# A Nanobody Against the Helical Surface of VapC

The surface covered by this nanobody was a patch of helices and adjoining loops on the ribonuclease VapC from Pseudomonadota. Leucine, valine and phenylalanine side chains lay there alongside acidic aspartate and glutamate. Nothing here was measured: every structure and every outcome was computed.

The target sequence: MITHLIDTNAVIALIGRKSDALLKRVVDSDEGSIGLSTIVMHELYYGAYKSAKISYNLETLRLFMADFPAVGFEREDALESGEIRAALAAKGTPIGPYDVLIAAQAKTRDLVLITNNVGEFRRVDGLDVEDWTV

The starting nanobody: EVQLVESGGGLVQPGGSLRLSCAASGFSFWLYRMSWVRQAPGKGLEWIGRISAFGDTKYNPSLQSLVTISRDNSKNTLYLQMNSLRAEDTATYYCARVRRRTGRLAYWGQGTTVTVSS

Co-folded model of the target and the binder:
């Protein structure tokens, strides 16, 4: 049962082994409890295709993604993302366009978002965020 | 597809040392705890020890003075160093991946045979 969603920067930190705290929490988590957004997958694939080591990085992602259930971006997420984006625009505190989509996926499913960019995501009302690097 | 391939077995004299390797492929090796087990001829499986993703080890108390488990995450390889080998250490040695929550072993290799004999 999925309980958490992980954002792009946290996945990069995890794969790069830049945080022992993050790795420990992921290793100790229930199998299948951390979902991987298809929006995050897109960002990771973009990073791999931009890199100096395309084939190596694509293989790394293939192996990594096999361990995490995919979370698609659905019609209900689109509805929620529109509301989030409008509310943030009205406050003059926008977040990244892909971050809005990821936040919507987490909110519609009552998932906790794992991110090291807590400052931006906490702008989204009703979103539970956790920084697993601390 | 998850694969574990043990190597480094062979014939060794009593008192000798041997280093076994386990080459991992098909999964993110650095994300998993790993284990070594062995099976002597005509006997059941004996747990040797486990190594965390961070390199922290736990051993079967009866074997801990004889063995050292290590890993090289950059080479996707698990190691078992065995010292002061005795005839009773003759066995087939297997590496296995440890399931996260349950701690159960999965994805066994084919094994590598160690024979301790003069």
């Amino acid at each position: 049962m999925i309980t958490h969603l992980i954002d792009t920067n946290a996945v990069i930190a995890l794969i790069g082994r830049k945080s022992d705290a993050l790795l420990k929490r992921v290793v100790d988590s229930d199998e299948g409890s951390i979902g991987l957004s298809t929006i995050v997958m897109h960002e990771l694939y973009y990073g791999a295709y931009k890199s100096a080591k395309i084939s190596y990085n694509l293989e790394t992602l293939r192996l990594f993604m096999a361990d995490f259930p995919a979370v698609g971006f659905e019609r209900e997420d689109a509805l929620e993302s529109g509301e989030i984006r409008a509310a943030l625009a009205a406050k003059g505190t926008p977040i990244g366009p892909y971050d809005v989509l990821i936040a919507a996926q987490a909110k519609t499913r009552d998932l906790v978002l794992i991110t090291n960019n807590v400052g931006e995501f906490r702008r989204v009302d009703g979103l539970d965020v956790e920084d697993w690097t601390v | 597809e998850v694969q574990l391939v043990e190597s480094g077995g062979g014939l060794v004299q009593p008192g000798g040392s041997l280093r076994l390797s386990c080459a991992a492929s098909g999964f993110s090796f650095w994300l998993y705890r790993m284990s070594w087990v062995r099976q002597a001829p005509g006997k059941g499986l004996e747990w040797i020890g486990r190594i965390s993703a961070f390199g922290d080890t736990k051993y079967n108390p009866s074997l801990q003075s004889l063995v050292t488990i290590s890993r090289d995450n950059s080479k996707n390889t698990l190691y078992l160093q065995m010292n002061s080998l005795r005839a009773e250490d003759t066995a087939t040695y297997y590496c296995a991946r440890v399931r996260r929550r349950t701690g159960r072993l999965a994805y066994w290799g084919q094994g590598t045979t160690v024979t301790v004999s003069s």

Each variant added one mutation to the best design so far, which we call the template. Residues are numbered sequentially along each chain, without an antibody numbering scheme.

## CDR3 and the target's acidic loop

We began in the binder's CDR3 with arginine 100 to tryptophan, which in this model appeared to leave the nanobody far better at binding. Arginine had rested against the target's Val27 and Glu31. Tryptophan kept both, reached Val26, Asp67 and Phe68, and made a backbone hydrogen bond to Glu31, while the binder's Arg101 gained contact with target Asp28. The broad ring probably bridged separate stretches of the surface. This variant became the template.

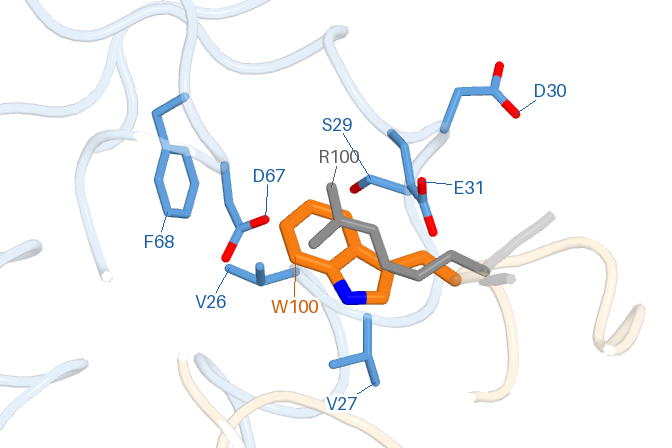
Arginine 100 (gray) to tryptophan (orange), with target residues in blue, including Val26, Val27, Glu31, Asp67 and Phe68. Dashes in these pictures mark polar contacts in a single prediction; the description keeps to bonds found in a majority of the models.

Predicted binding, given arginine 104 to glutamate, stayed about level. Neither side chain at this CDR3 position made lasting contact with the target, which may be why even a charge reversal mattered so little. The template kept its arginine.

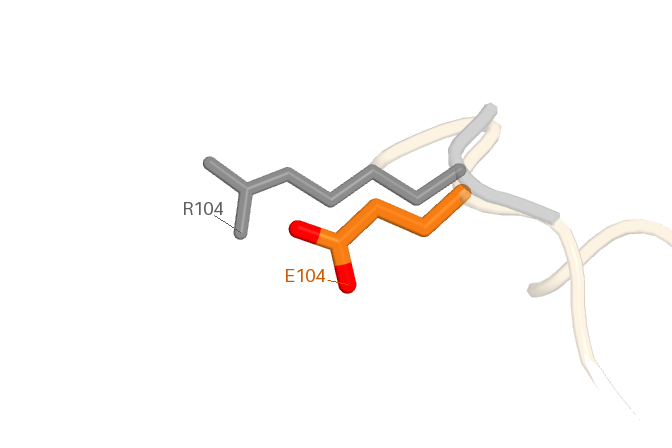
Arginine 104 to glutamate, with no target residue near enough to draw.

Introduced into the template, arginine 101 to tyrosine produced a large loss in predicted binding. Arginine had lain along the target's Asp28, Ser29 and Asp30, forming a salt bridge with Asp30 and a main-chain hydrogen bond with Val27. The variant could not be placed reliably and was set aside; losing the charge pair was a plausible cause.

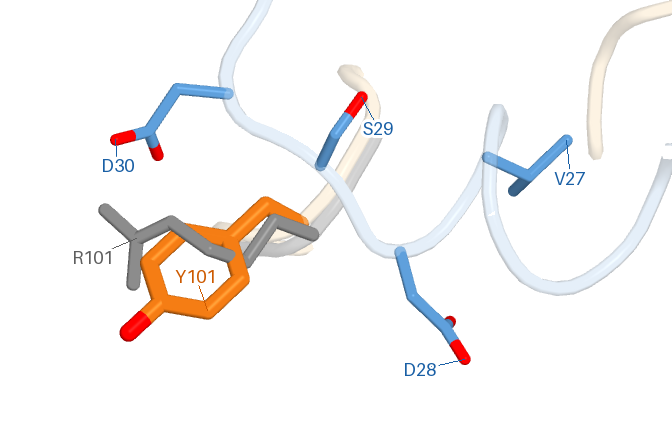
Arginine 101 to tyrosine, beside target Val27, Asp28, Ser29 and Asp30.

## CDR1 and the surface around Phe64 and Asp67

With tyrosine 32 to histidine, the binder was predicted to hold the target about as firmly. Histidine preserved tyrosine's hydrogen bond to target Asp67, though not its packing there, and the binder's Leu31 picked up target Phe64. The hydrogen bond therefore seemed more important than the particular ring. Tyrosine stayed.

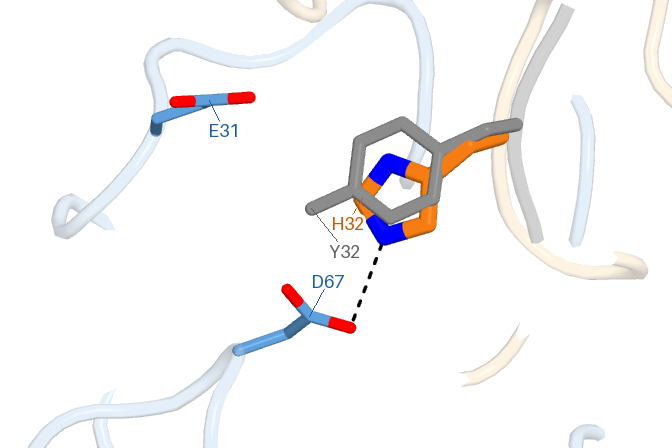
Tyrosine 32 to histidine, beside target Glu31 and Asp67.

Our calculations indicated that serine 28 to valine disfavored complex formation. Serine had made a hydrogen bond to the backbone of target Phe64. Valine, lacking a hydroxyl, instead leaned on Leu63 and Phe64, and the binder's Trp30 lost its own contact with Phe64. The new packing apparently did not repay those losses, and we kept serine.

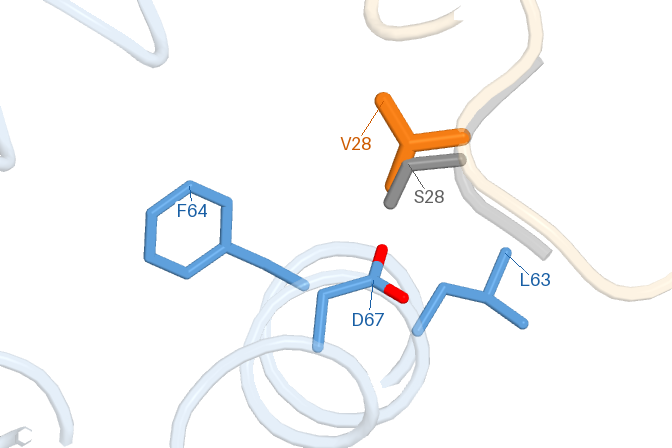
Serine 28 to valine, beside target Leu63, Phe64 and Asp67.

Tyrosine 32 to leucine came out as a large predicted regression from the template. Tyrosine had both touched and hydrogen-bonded target Asp67, whereas the variant gave no trustworthy binding arrangement. A pure hydrocarbon side chain cannot hydrogen-bond to a carboxylate, which could explain why leucine fell short where histidine had been tolerated.

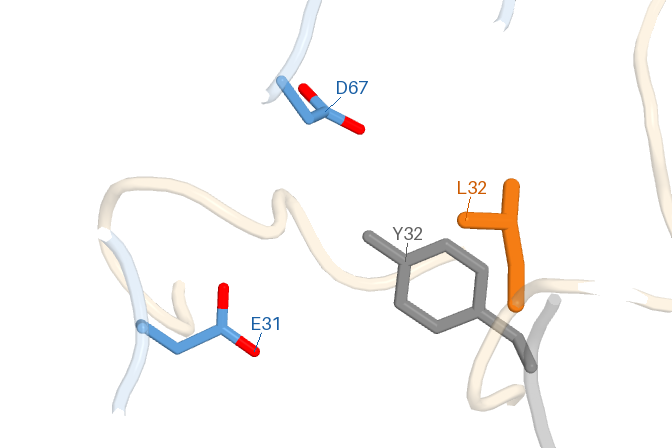
Tyrosine 32 to leucine, beside target Glu31 and Asp67.

## The hydrophobic surface from Leu14 to Leu23

In this model, tryptophan 30 to glutamate appeared to leave the nanobody far worse at binding. This CDR1 ring had covered the target's Leu14, Ile15, Arg17 and Phe64; without it, the binder's placement became uncertain. Glutamate might in principle pair with Arg17, but a smaller, charged side chain was probably a poor match for so oily a patch. Tryptophan remained.

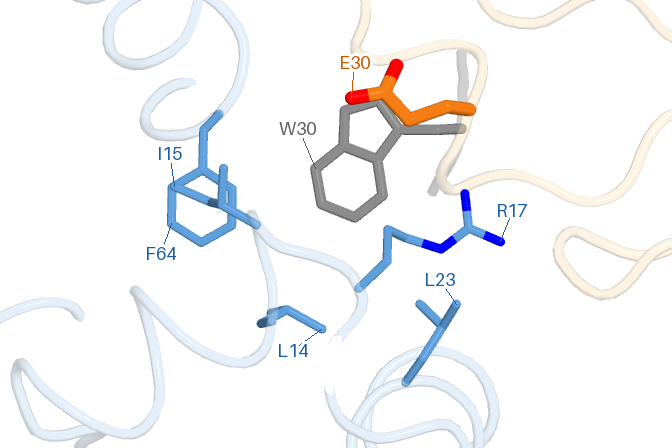
Tryptophan 30 to glutamate, overlaid on the template's pose, with target Leu14, Ile15, Arg17, Leu23 and Phe64.

Given alanine 53 to valine in CDR2, computed binding rose. Alanine had only grazed target Leu23, and valine settled against it. The extra methyl groups likely closed a small gap between nonpolar surfaces. We carried Val53 forward alongside Trp100 in the new template.

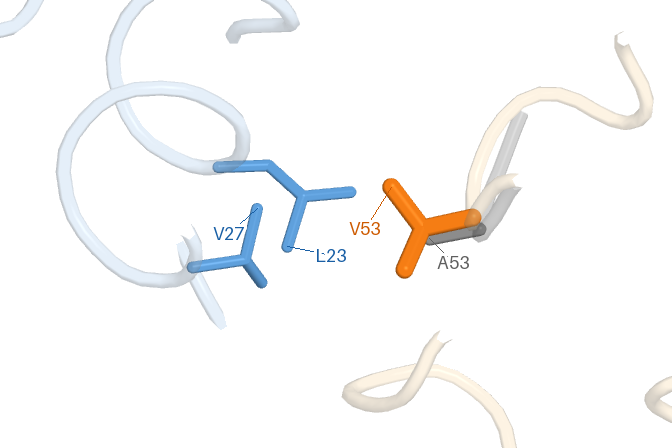
Alanine 53 to valine, beside target Leu23 and Val27.

## The arginines of CDR3

Introduced into this updated template, arginine 104 to glutamate produced essentially no net change in predicted binding. As before, neither residue engaged the target in any sustained way, so the mutation was not adopted.

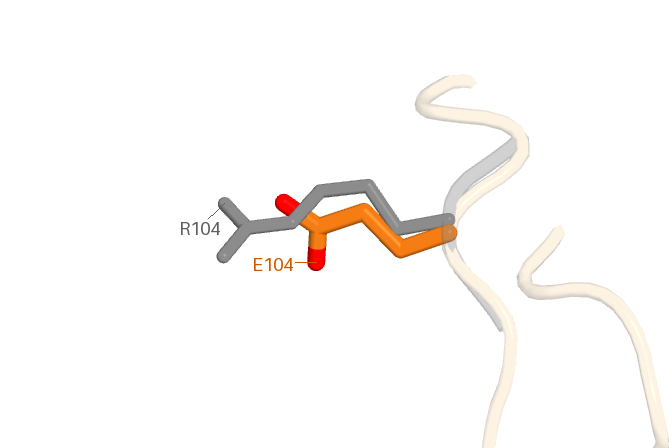
Arginine 104 to glutamate, with no target residue within drawing distance.

With arginine 101 to phenylalanine, the binder was expected to hold the target far less firmly. In the template, Arg101 made main-chain hydrogen bonds with target Val27 and Ser29, ran along Asp28 through Asp30, and paired its charge with Asp30. The variant had no dependable placement. As with tyrosine, a neutral ring seemed ill suited to this acidic stretch.

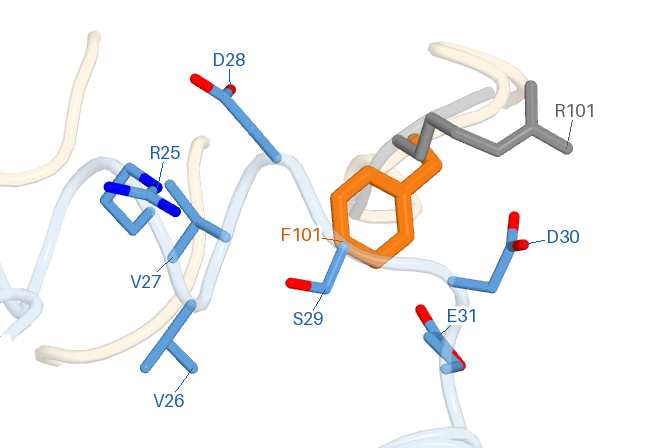
Arginine 101 to phenylalanine, overlaid on the template's pose, with target residues Arg25 through Glu31.

Our calculations indicated that arginine 101 to threonine strongly disfavored the complex. Threonine still touched target Ser29 and formed a hydrogen bond to Asp30, but the salt bridge, the Asp28 contact and the main-chain bonds were gone. Together with the aromatic variants, this suggested that the site needed arginine's positive charge, its long flexible reach, or both.

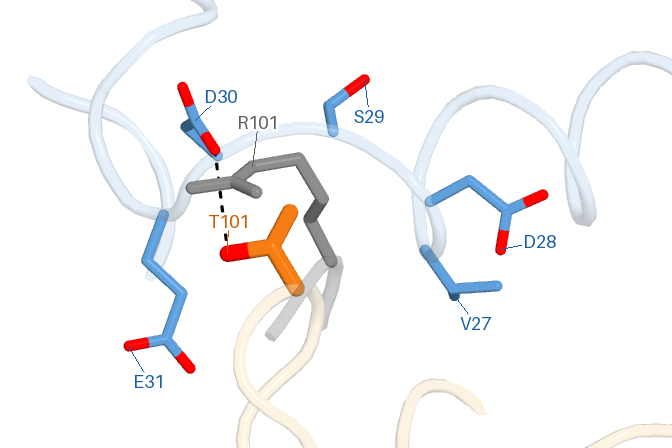
Arginine 101 to threonine, beside target residues Val27 through Glu31.

Arginine 99 to histidine registered as a predicted step down from the template. Both side chains lay against target Glu31, so the contacts did not explain the difference. Weaker electrostatic attraction from the mostly neutral histidine was one possibility. The template retained both Arg99 and Arg101.

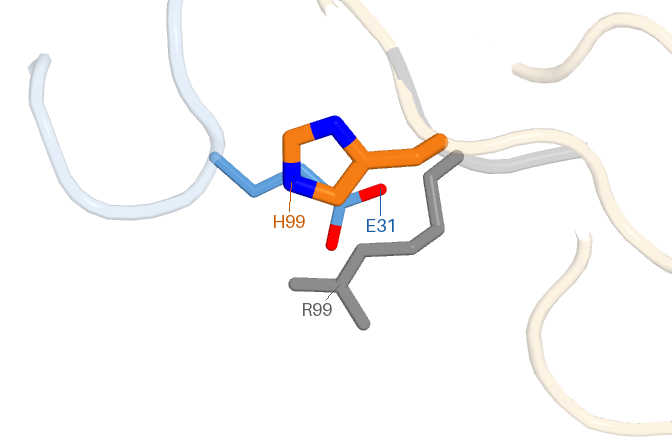
Arginine 99 to histidine, beside target Glu31.

## CDR1 and CDR3 along Phe64 to Phe68

Serine 28 to lysine appeared, in this model, to make the nanobody far worse at binding. Serine's short hydroxyl had bonded to the backbone of target Phe64, and with lysine no convincing complex emerged. Since valine had also done worse, the position probably called for a side chain that was both small and polar.

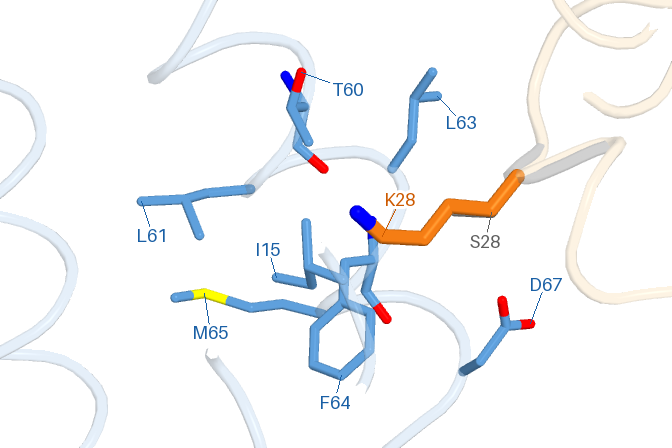
Serine 28 to lysine, overlaid on the template's pose, with target residues including Leu63, Phe64 and Asp67.

Modelled binding, given tryptophan 100 to leucine, dropped sharply. Where tryptophan had spanned target Val26, Val27, Glu31, Asp67 and Phe68, leucine merely brushed Val27. The binder's Arg101 also lost its main-chain bonds to Val27 and Ser29, and a new contact between binder Val53 and target Val27 did not compensate. The large ring may thus have braced its own loop as well as covering the target, and we kept it.

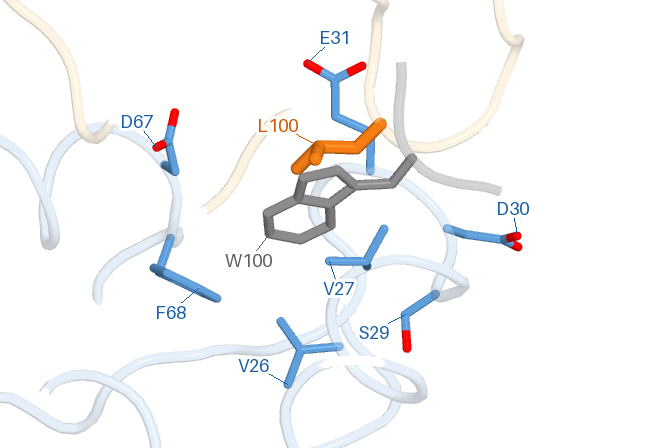
Tryptophan 100 to leucine, with target residues including Val26, Val27, Glu31, Asp67 and Phe68.

Introduced into the template that now carried Val53, tyrosine 32 to leucine produced a large predicted loss in binding. Once again the binder could not be positioned with confidence. Better packing in CDR2 had apparently not removed the need for a polar partner for target Asp67.

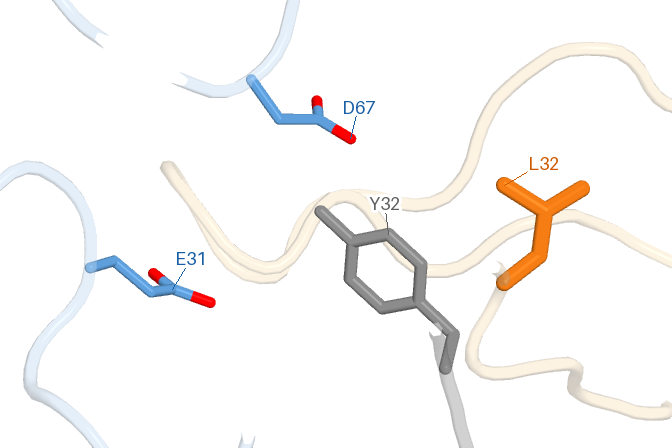
Tyrosine 32 to leucine, with the target's Glu31 and Asp67.

With tyrosine 32 to lysine, the modelled binder held the target about as firmly as before. Lysine replaced tyrosine's hydrogen bond and packing with salt bridges to target Glu31 and Asp67. Elsewhere, binder Leu31 gained target Phe64, and binder Val53 gained target Val27. Tyrosine, histidine and lysine can all donate a hydrogen bond to a carboxylate, which was likely what separated them from leucine. The template kept tyrosine.

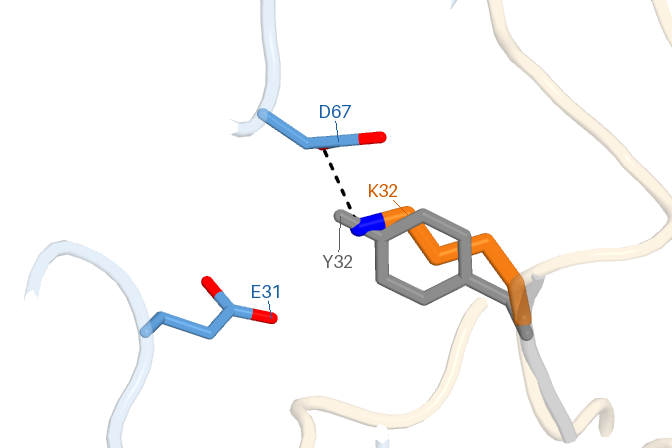
Tyrosine 32 to lysine, beside target Glu31 and Asp67.

## Around the target's Val27

Our calculations indicated that arginine 33 to glycine, in CDR1, favored complex formation. Arginine had only skimmed target Val27, and glycine made no persistent contact. The binder's Val53 now reached Val27, although its Arg101 gave up the main-chain bond to target Ser29. Removing a bulky, little-used side chain may have let its neighbors settle, but the contacts alone did not establish that. Gly33 joined the template.

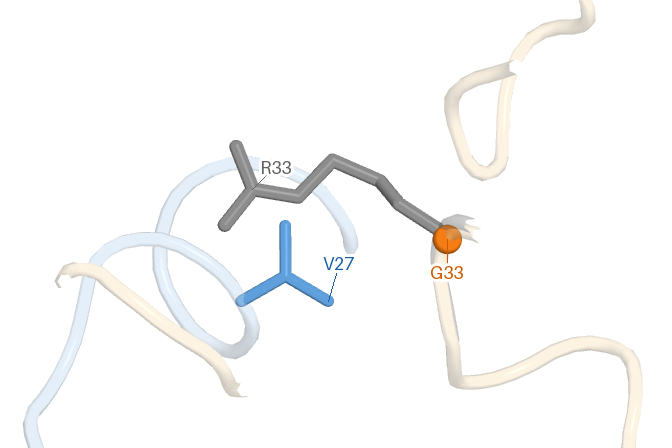
Arginine 33 to glycine, beside target Val27.

Tryptophan 100 to phenylalanine amounted to a predicted regression from that template. Phenylalanine retained the contacts with target Val26, Val27 and Glu31, including the backbone hydrogen bond, but did not reach Asp67 or Phe68. The binder's Leu31 also lost contact with Asp67. The smaller ring seemed to do only part of tryptophan's job, and it was not retained.

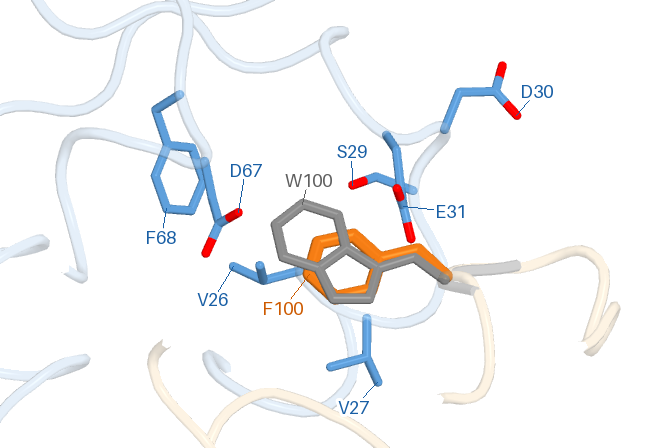
Tryptophan 100 to phenylalanine, with target residues including Val26, Val27, Glu31, Asp67 and Phe68.

## The interface as a whole

The best design of the series combined arginine 100 to tryptophan, alanine 53 to valine and arginine 33 to glycine. It was predicted to bind far better than the starting nanobody, and its interface was modelled with confidence.

Its sequence: EVQLVESGGGLVQPGGSLRLSCAASGFSFWLYGMSWVRQAPGKGLEWIGRISVFGDTKYNPSLQSLVTISRDNSKNTLYLQMNSLRAEDTATYYCARVRWRTGRLAYWGQGTTVTVSS

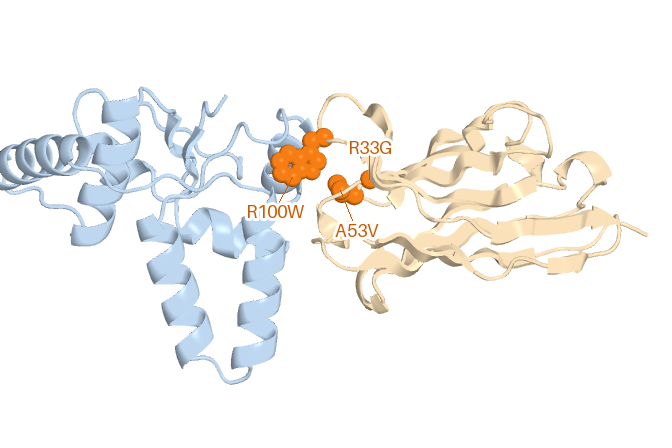
The whole final complex, with the target in pale blue, the binder in pale orange and the side chains that differ from the start as orange spheres.

What did this target want from a binder? The predictions favored large aromatic side chains over its hydrophobic patches. The binder's Trp100 spanned from target Val26 and Val27 to Phe68, and its Trp30 covered Leu14, Ile15 and Phe64. In CDR2, a modestly sized hydrophobic residue, Val53, suited target Leu23 and Val27. The binder's Leu31 and Phe54 also lay in the interface, but neither was varied.

At the polar sites, the predictions favored Arg101 opposite target Asp30, arginine over histidine at binder position 99, and a hydrogen-bond donor at position 32 for target Asp67. They also preferred the small hydroxyl of Ser28 against the backbone of target Phe64. Glycine did better than arginine at binder position 33, while position 104 accepted either charge.

The changes to avoid in the binder, by these predictions, were a smaller side chain at position 100, an acid in place of Trp30, a neutral replacement for Arg101, a purely hydrophobic residue at position 32, and added bulk at position 28.